User: The target is a bacterial cytoplasmic protein.

Target sequence: MKYISQIMLFLFILLFLSNKSNAQDAVKVDPEHYKVEFENDQVRVLRITYGPGEKSVMHSHSEGVVVELTDGTTKMTFPDGTSKEMSSKAGDVGWAPAGKHQPENLSDKPFEVIQIELKTKKEN

Starting minibinder: NEEVRRLYFLYRYYKEKGMDREVAETLNKLLAAIIRNRDKEGYEVIPDLVRDFKRYKERVEREEQ

The predicted pose of the binder on its target:
């Protein structure tokens, strides 16, 4: 295999991985709304709070579970520019795939949710 | 916390018996209860619960198709 071909494949993989880098991590890019409540080598538990009408910037999460603590409506905008309105009730528990989004609290009430992010082990 | 301990017992019990729908339902309640009560011992088992949540949710959703 030629050295140039391996470099091009490796650079493609690097570009894909860097789209999920810590530079787009929710806590790093929006520490006001995203706080770490618990963390170990397997998970990170974020307590997420938005005031009425507040929104974040585009950020990423690893896959995990979302536990809704408040009733409300949010707008999720995705990297392709599409958006989706989502309603929640306190006590709802759902799976959140890994990805990027930009949330906005559409409600006139505070929004609070817990997101449990799985840490992917590559080597152990 | 008594609520978390009861739900954790039921989760283990249903898992041992292979009762997939009951595991999925109990996991919802258990994860919410751990969070609501800020149960420190519950936080330590969250990684296992989250992995099982995905596994059992996928199994149940396939059966609904």
């Amino acid at each position: 295999m030629k050295y140039i071909s391996q470099i091009m494949l490796f650079l493609f993989i690097l570009l894909f991985l860097s789209n999920k880098s810590n530079a787009q991590d929710a806590v790093k890019v929006d520490p006001e709304h995203y706080k770490v409540e618990f963390e170990n080598d397997q998970v990170r538990v974020l307590r997420i709070t938005y005031g009425p009408g507040e929104k974040s910037v585009m950020h990423s999460h690893s896959e995990g579970v979302v536990v809704e603590l408040t009733d409300g409506t949010t707008k999720m905008t995705f990297p392709d520019g599409t958006s989706k309105e989502m309603s929640s009730k306190a006590g709802d528990v759902g799976w959140a795939p890994a990805g990027k989004h930009q949330p906005e609290n559409l409600s006139d009430k505070p929004f609070e949710v817990i997101q449990i992010e799985l840490k992917t082990k590559k080597e152990n | 916390n008594e609520e978390v301990r009861r739900l954790y017992f039921l989760y283990r019990y249903y898992k041992e018996k292979g009762m997939d729908r009951e595991v999925a339902e109990t996991l919802n309640k258990l994860l919410a209860a751990i969070i609501r009560n800020r149960d420190k011992e519950g936080y330590e088992v969250i990684p296992d619960l989250v992995r099982d949540f995905k596994r059992y949710k996928e199994r149940v959703e396939r059966e609904e198709q």

All structures and binding effects here are computed, and none has been checked by experiment.

What does mutating the binder's Leu31 to Tyr do?

Expert: Leu31, on helix 2, only grazes target Val65, Val93 and Ile116. The mutation is predicted to be deleterious. Tyrosine rests against all three and Val67, but binder Val50 loses target Ile116, suggesting that the ring crowds its neighbors.

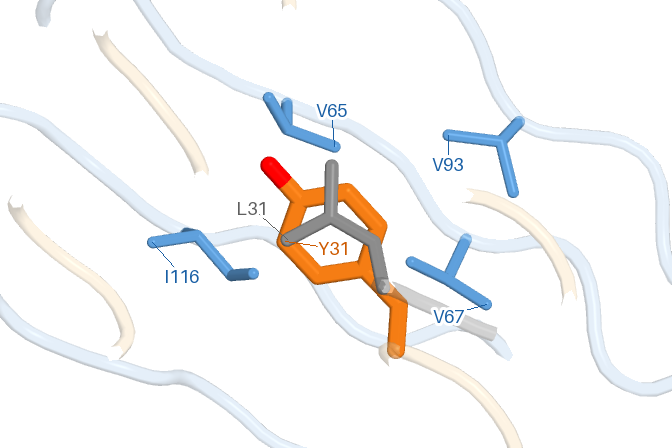
Leu31 to Tyr, with the old side chain gray, the new one orange, and target Val65, Val67, Val93 and Ile116 blue. The close-ups each come from a single predicted structure, whose polar contacts are dashed; the text follows the consensus of the predictions, so the two can differ.

User: What about Glu44 to Tyr?

Expert: Glu44, on the binder's helix 3, lies against target Phe38. The change is predicted to be neutral. Tyrosine keeps that contact, so the charge seems dispensable.

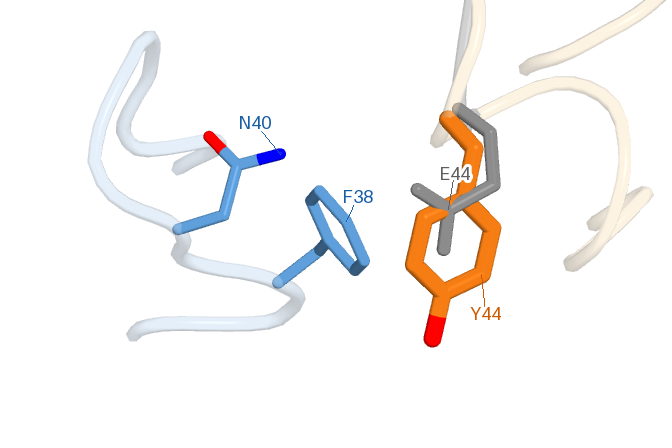
Glu44 to Tyr beside target Phe38 and Asn40.

User: And Arg51 to Val?

Expert: Arg51, on helix 3, hydrogen-bonds to target Gln42. The modelled interaction stays about as strong. Valine makes no lasting contact, so that bond probably contributes little.

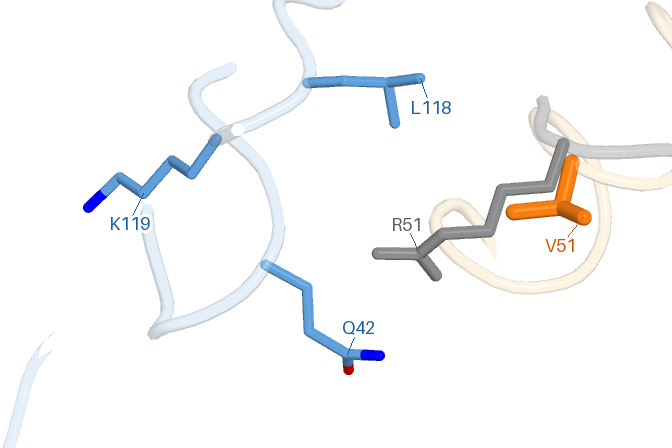
Arg51 to Val near target Gln42, Leu118 and Lys119.

User: How does Val50 to Arg fare?

Expert: Val50, on helix 3, nestles among target Gly64, Val65, Trp95, Ile116 and Leu118. The calculation strongly disfavors this design. No reliable binding arrangement emerges, probably because this nonpolar patch cannot accommodate a long, charged side chain.

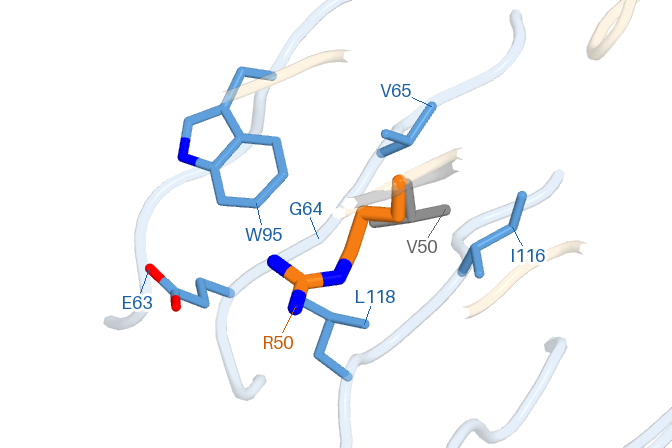
Val50 to Arg, overlaid on the baseline pose, with target Val65, Trp95, Ile116 and Leu118.

User: What happens with Ile35 to Val?

Expert: Ile35, on helix 2, touches target Val67 and Ile114. The mutation is expected to enhance affinity, and this design becomes the baseline. Valine keeps both contacts, and its backbone hydrogen-bonds to target Arg47. Binder Arg38 also meets that arginine and forms a salt bridge with target Glu37. Removing one carbon may let the helix and adjoining loop settle closer.

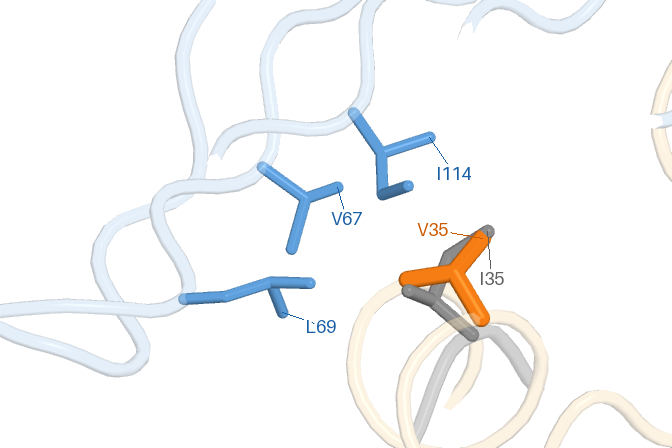
Ile35 to Val facing target Val67, Leu69 and Ile114.

User: And Arg12 to Leu?

Expert: Arg12, on helix 1, has no persistent contact with the target. The design ties with the baseline by the score. Leucine also stays off the interface, which likely explains the tie.

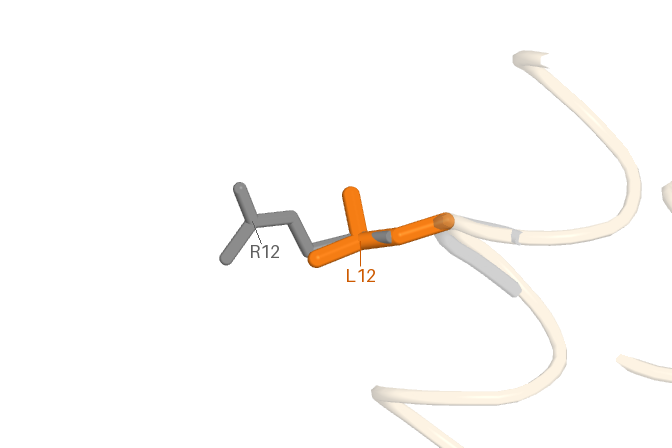
Arg12 to Leu, with no target residue near enough to show.

User: What about Tyr43 to Ala together with Glu44 to Arg?

Expert: Both helix 3 residues touch target Phe38, and Tyr43 also leans on and hydrogen-bonds to target Glu37. The pair is predicted to be highly deleterious, and the binder cannot be placed with confidence. Losing the tyrosine is a plausible cause, but neither mutation is tested alone.

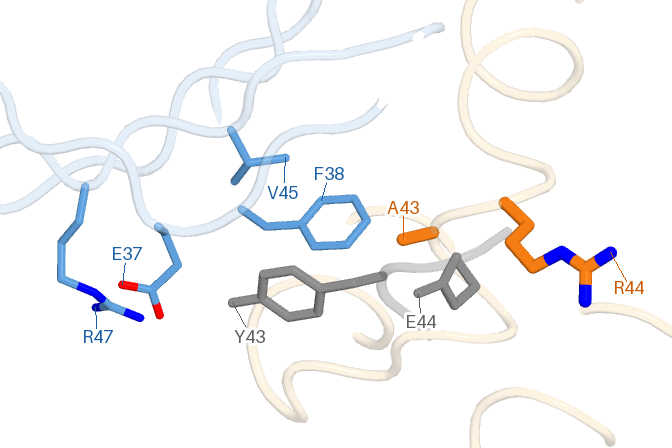
Tyr43 to Ala and Glu44 to Arg, with target Glu37, Phe38, Val45 and Arg47.

User: What does Ile46 to Leu do?

Expert: Ile46, on helix 3, sits against target Ile116. The modelled interaction gets stronger, so the mutation joins the baseline. Leucine keeps the same partner, while binder Leu31 gains target Val65 and binder Asn28 loses target Val93. Leucine's different branching or greater helix propensity may help, though the contacts give no clear explanation.

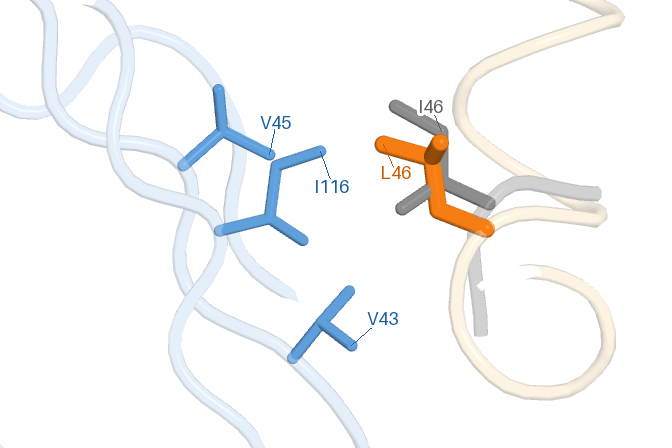
Ile46 to Leu near target Val43, Val45 and Ile116.

User: And Arg38 to Trp with Pro47 to Leu?

Expert: The binder's loop residue Arg38 pairs with target Glu37 and lies against the like-charged target Arg47. Binder Pro47, on helix 3, touches target Gln42 and Val43. This design is far inferior by the score and yields no trustworthy pose. Added bulk at either site could be responsible.

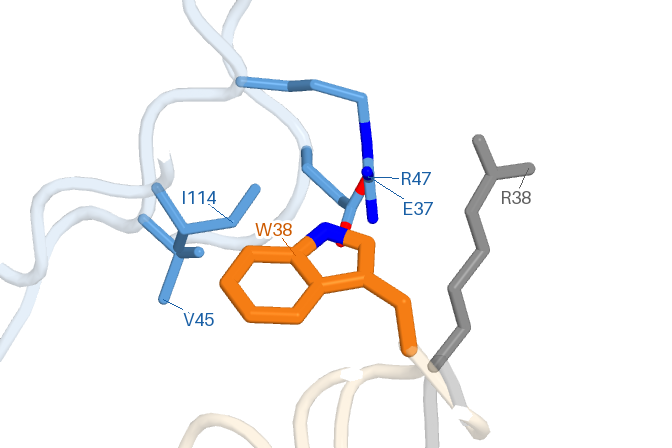
Arg38 to Trp, overlaid on the baseline pose, with target Glu37, Val45, Arg47 and Ile114.

User: How about Tyr43 to Trp?

Expert: Tyr43 contacts target Glu37 and Phe38, hydrogen-bonding to the former. The swap is expected to reduce affinity. Tryptophan keeps Phe38 and reaches target Val45 but gives up Glu37, while binder Glu44 and Arg51 lose target Phe38 and Gln42, respectively. Tyrosine's size and hydroxyl appear to suit this partly polar spot.

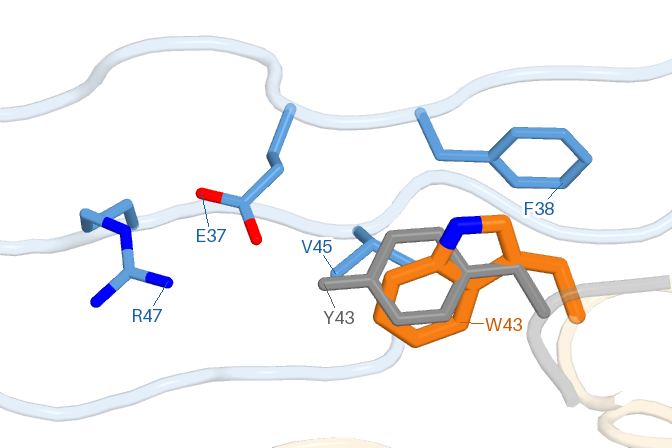
Tyr43 to Trp beside target Glu37, Phe38, Val45 and Arg47.

User: What comes of Phe53 to Ile?

Expert: Phe53, on helix 3, covers target Val65, Val93, Gly94 and Trp95. The modelled interaction gets weaker. Isoleucine merely brushes the two valines. Glycine has no side chain, so it probably leaves a shallow hollow that a flat ring fills better.

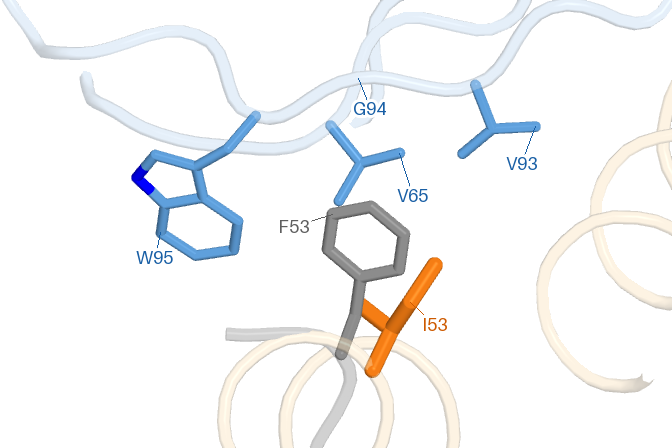
Phe53 to Ile over target Val65, Val93, Gly94 and Trp95.

User: What does Arg38 to Ala with Glu44 to Phe do?

Expert: Binder Arg38 forms a salt bridge with target Glu37 while lying against target Arg47, and binder Glu44 touches target Phe38. Affinity is expected to stay about the same, so the baseline is unchanged. Alanine scarcely reaches Glu37, and phenylalanine keeps the Phe38 contact. Relief of the repulsion from Arg47 may offset the lost salt bridge, though the two mutations' effects cannot be separated.

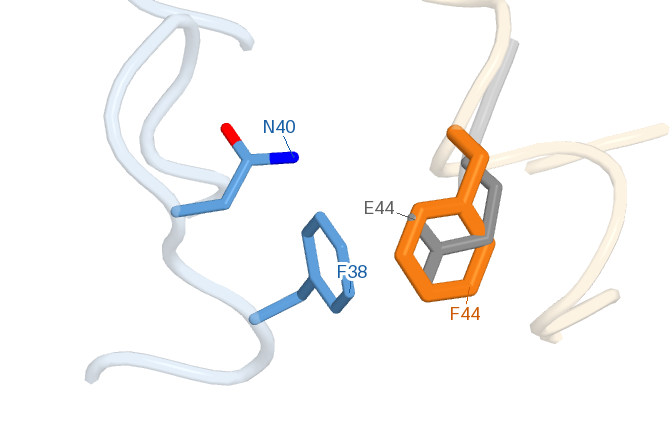
Glu44 to Phe beside target Phe38 and Asn40.

User: And Lys54 to Phe?

Expert: Lys54, on helix 3, forms a salt bridge with target Glu63 and lies along target Trp95. The calculation disfavors the mutation. Phenylalanine touches both, plus target Gly64, Val65 and Leu118, but the salt bridge disappears and binder Val50 loses Trp95. The broader contact apparently fails to compensate.

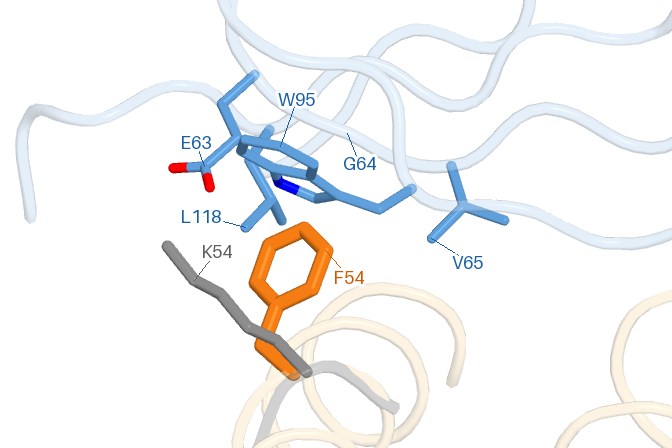
Lys54 to Phe among target Glu63, Gly64, Val65, Trp95 and Leu118.

User: What about Lys54 to Val?

Expert: The lysine's partners are again target Glu63 and Trp95. This design is inferior by the score. Valine retains Trp95 and only the salt bridge is lost, which points to the positive charge as important.

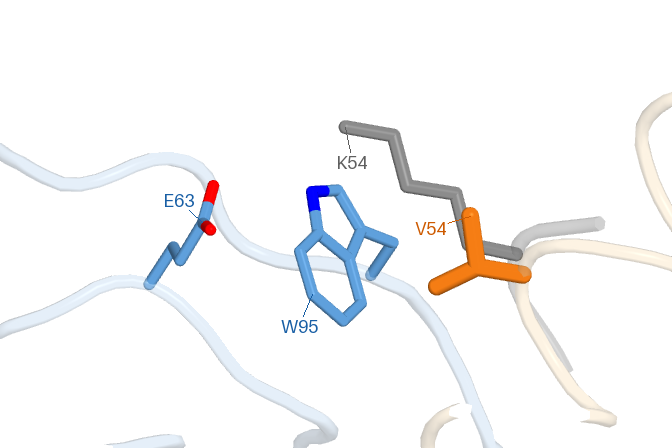
Lys54 to Val beside target Glu63 and Trp95.

User: How do Pro47 to Gly and Arg55 to Ile fare together?

Expert: On the binder's helix 3, Pro47 meets target Gln42 and Val43, while Arg55 has no steady partner. The pair is predicted to be beneficial, and both enter the baseline. Glycine only skims target Gln42, Val43 and Leu118, and Ile55 makes no stable contact, but binder Leu46 gains target Val43 and binder Val50 regains target Gly64. Removing the proline ring may let the helix approach more closely, although either mutation could account for the gain.

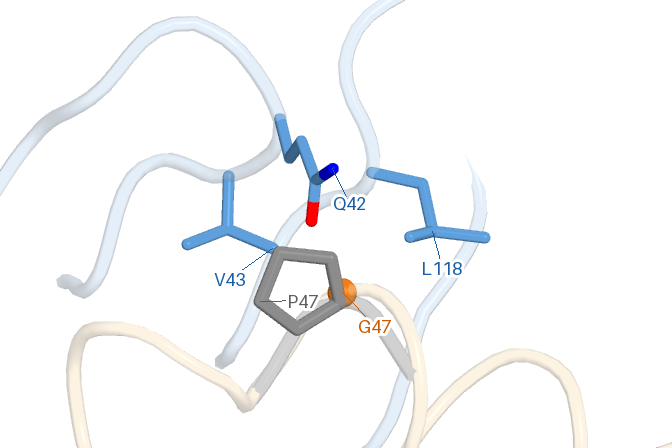
Pro47 to Gly near target Gln42, Val43 and Leu118.

User: And Leu31 to Tyr with Lys54 to His?

Expert: Leu31 now rests on target Val65 and Val93, and Lys54 still engages target Glu63 and Trp95. Affinity is expected to fall sharply. Tyrosine touches target Val65 and Ile116, while histidine keeps Trp95 without the salt bridge. Crowding and the lost charge pair may both contribute.

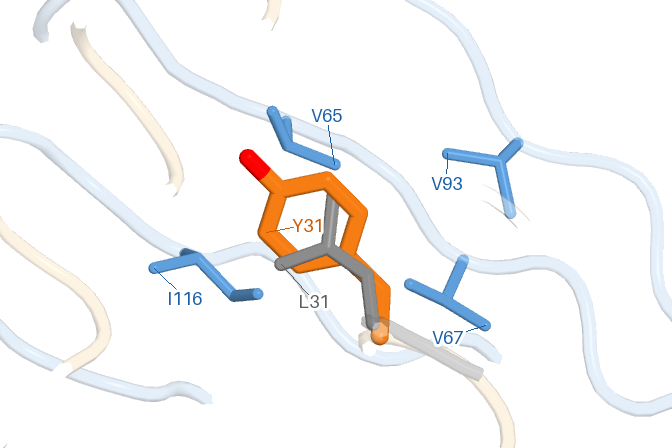
Leu31 to Tyr facing target Val65, Val67, Val93 and Ile116.

User: What about Asn28 to Arg with Leu46 to Ile?

Expert: Asn28, on helix 2, hardly reaches target Val93, and Leu46 contacts target Val43 and Ile116. The combination is predicted to be neutral, so the baseline stands. Arginine lies against Val93 and hydrogen-bonds to its backbone, while isoleucine keeps only Ile116. Other hydrogen bonds appear, but binder Phe53 loses target Val93 and Gly94, so gains and losses may cancel.

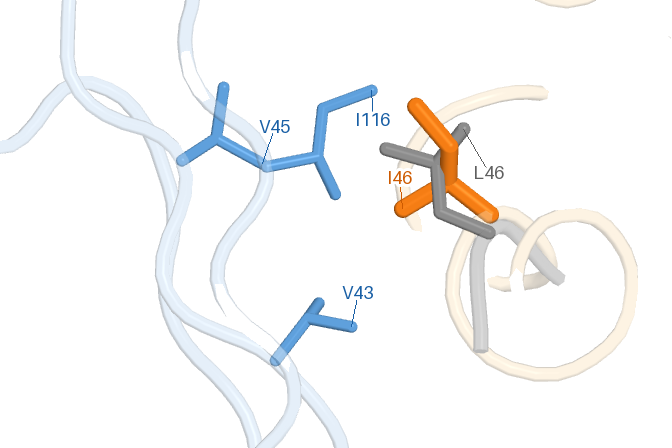
Leu46 to Ile near target Val43, Val45 and Ile116.

User: And Leu31 to Lys?

Expert: Leu31 sits on target Val65 and Val93. The modelled interaction gets much weaker. Lysine keeps only Val65, and binder Leu46, Val50 and Phe53 also lose some packing. A charge on this nonpolar surface probably unsettles the fit.

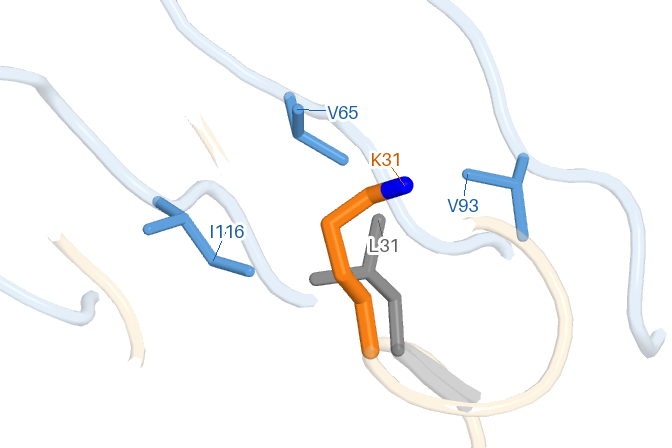
Leu31 to Lys beside target Val65, Val93 and Ile116.

User: Which design is best overall?

Expert: The one carrying Ile35 to Val, Ile46 to Leu, Pro47 to Gly and Arg55 to Ile. It is far superior to the start by the score, and its interface is confidently predicted.

Its sequence: NEEVRRLYFLYRYYKEKGMDREVAETLNKLLAAIVRNRDKEGYEVLGDLVRDFKIYKERVEREEQ

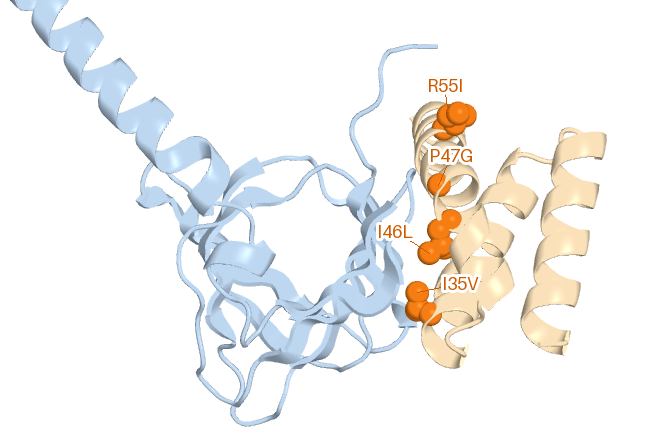
The final complex, with the target pale blue, the binder pale orange and the mutated side chains as orange spheres.

User: What does this target want from a binder?

Expert: The predictions favor closely fitted nonpolar side chains against the target's strands. On the binder, that means Leu31 over target Val65 and Val93, a compact Val35 against target Val67 and Ile114, and Leu46 against target Val43 and Ile116. Binder Val50 occupies the central patch, and the ring of Phe53 covers target Gly94 and Trp95.

At the edges, they favor binder Tyr43 hydrogen-bonding to target Glu37 and binder Lys54 pairing with target Glu63. Binder Gly47 and Ile55 are supported only as a pair, while positions 12, 44 and 51 tolerate the single mutations tried.

The calculation disfavors a positive charge at binder position 31 or 50, bulkier residues at 31 or 43, and removal of the ring at 53 or the charge at 54. Touching more of the target does not by itself improve predicted affinity.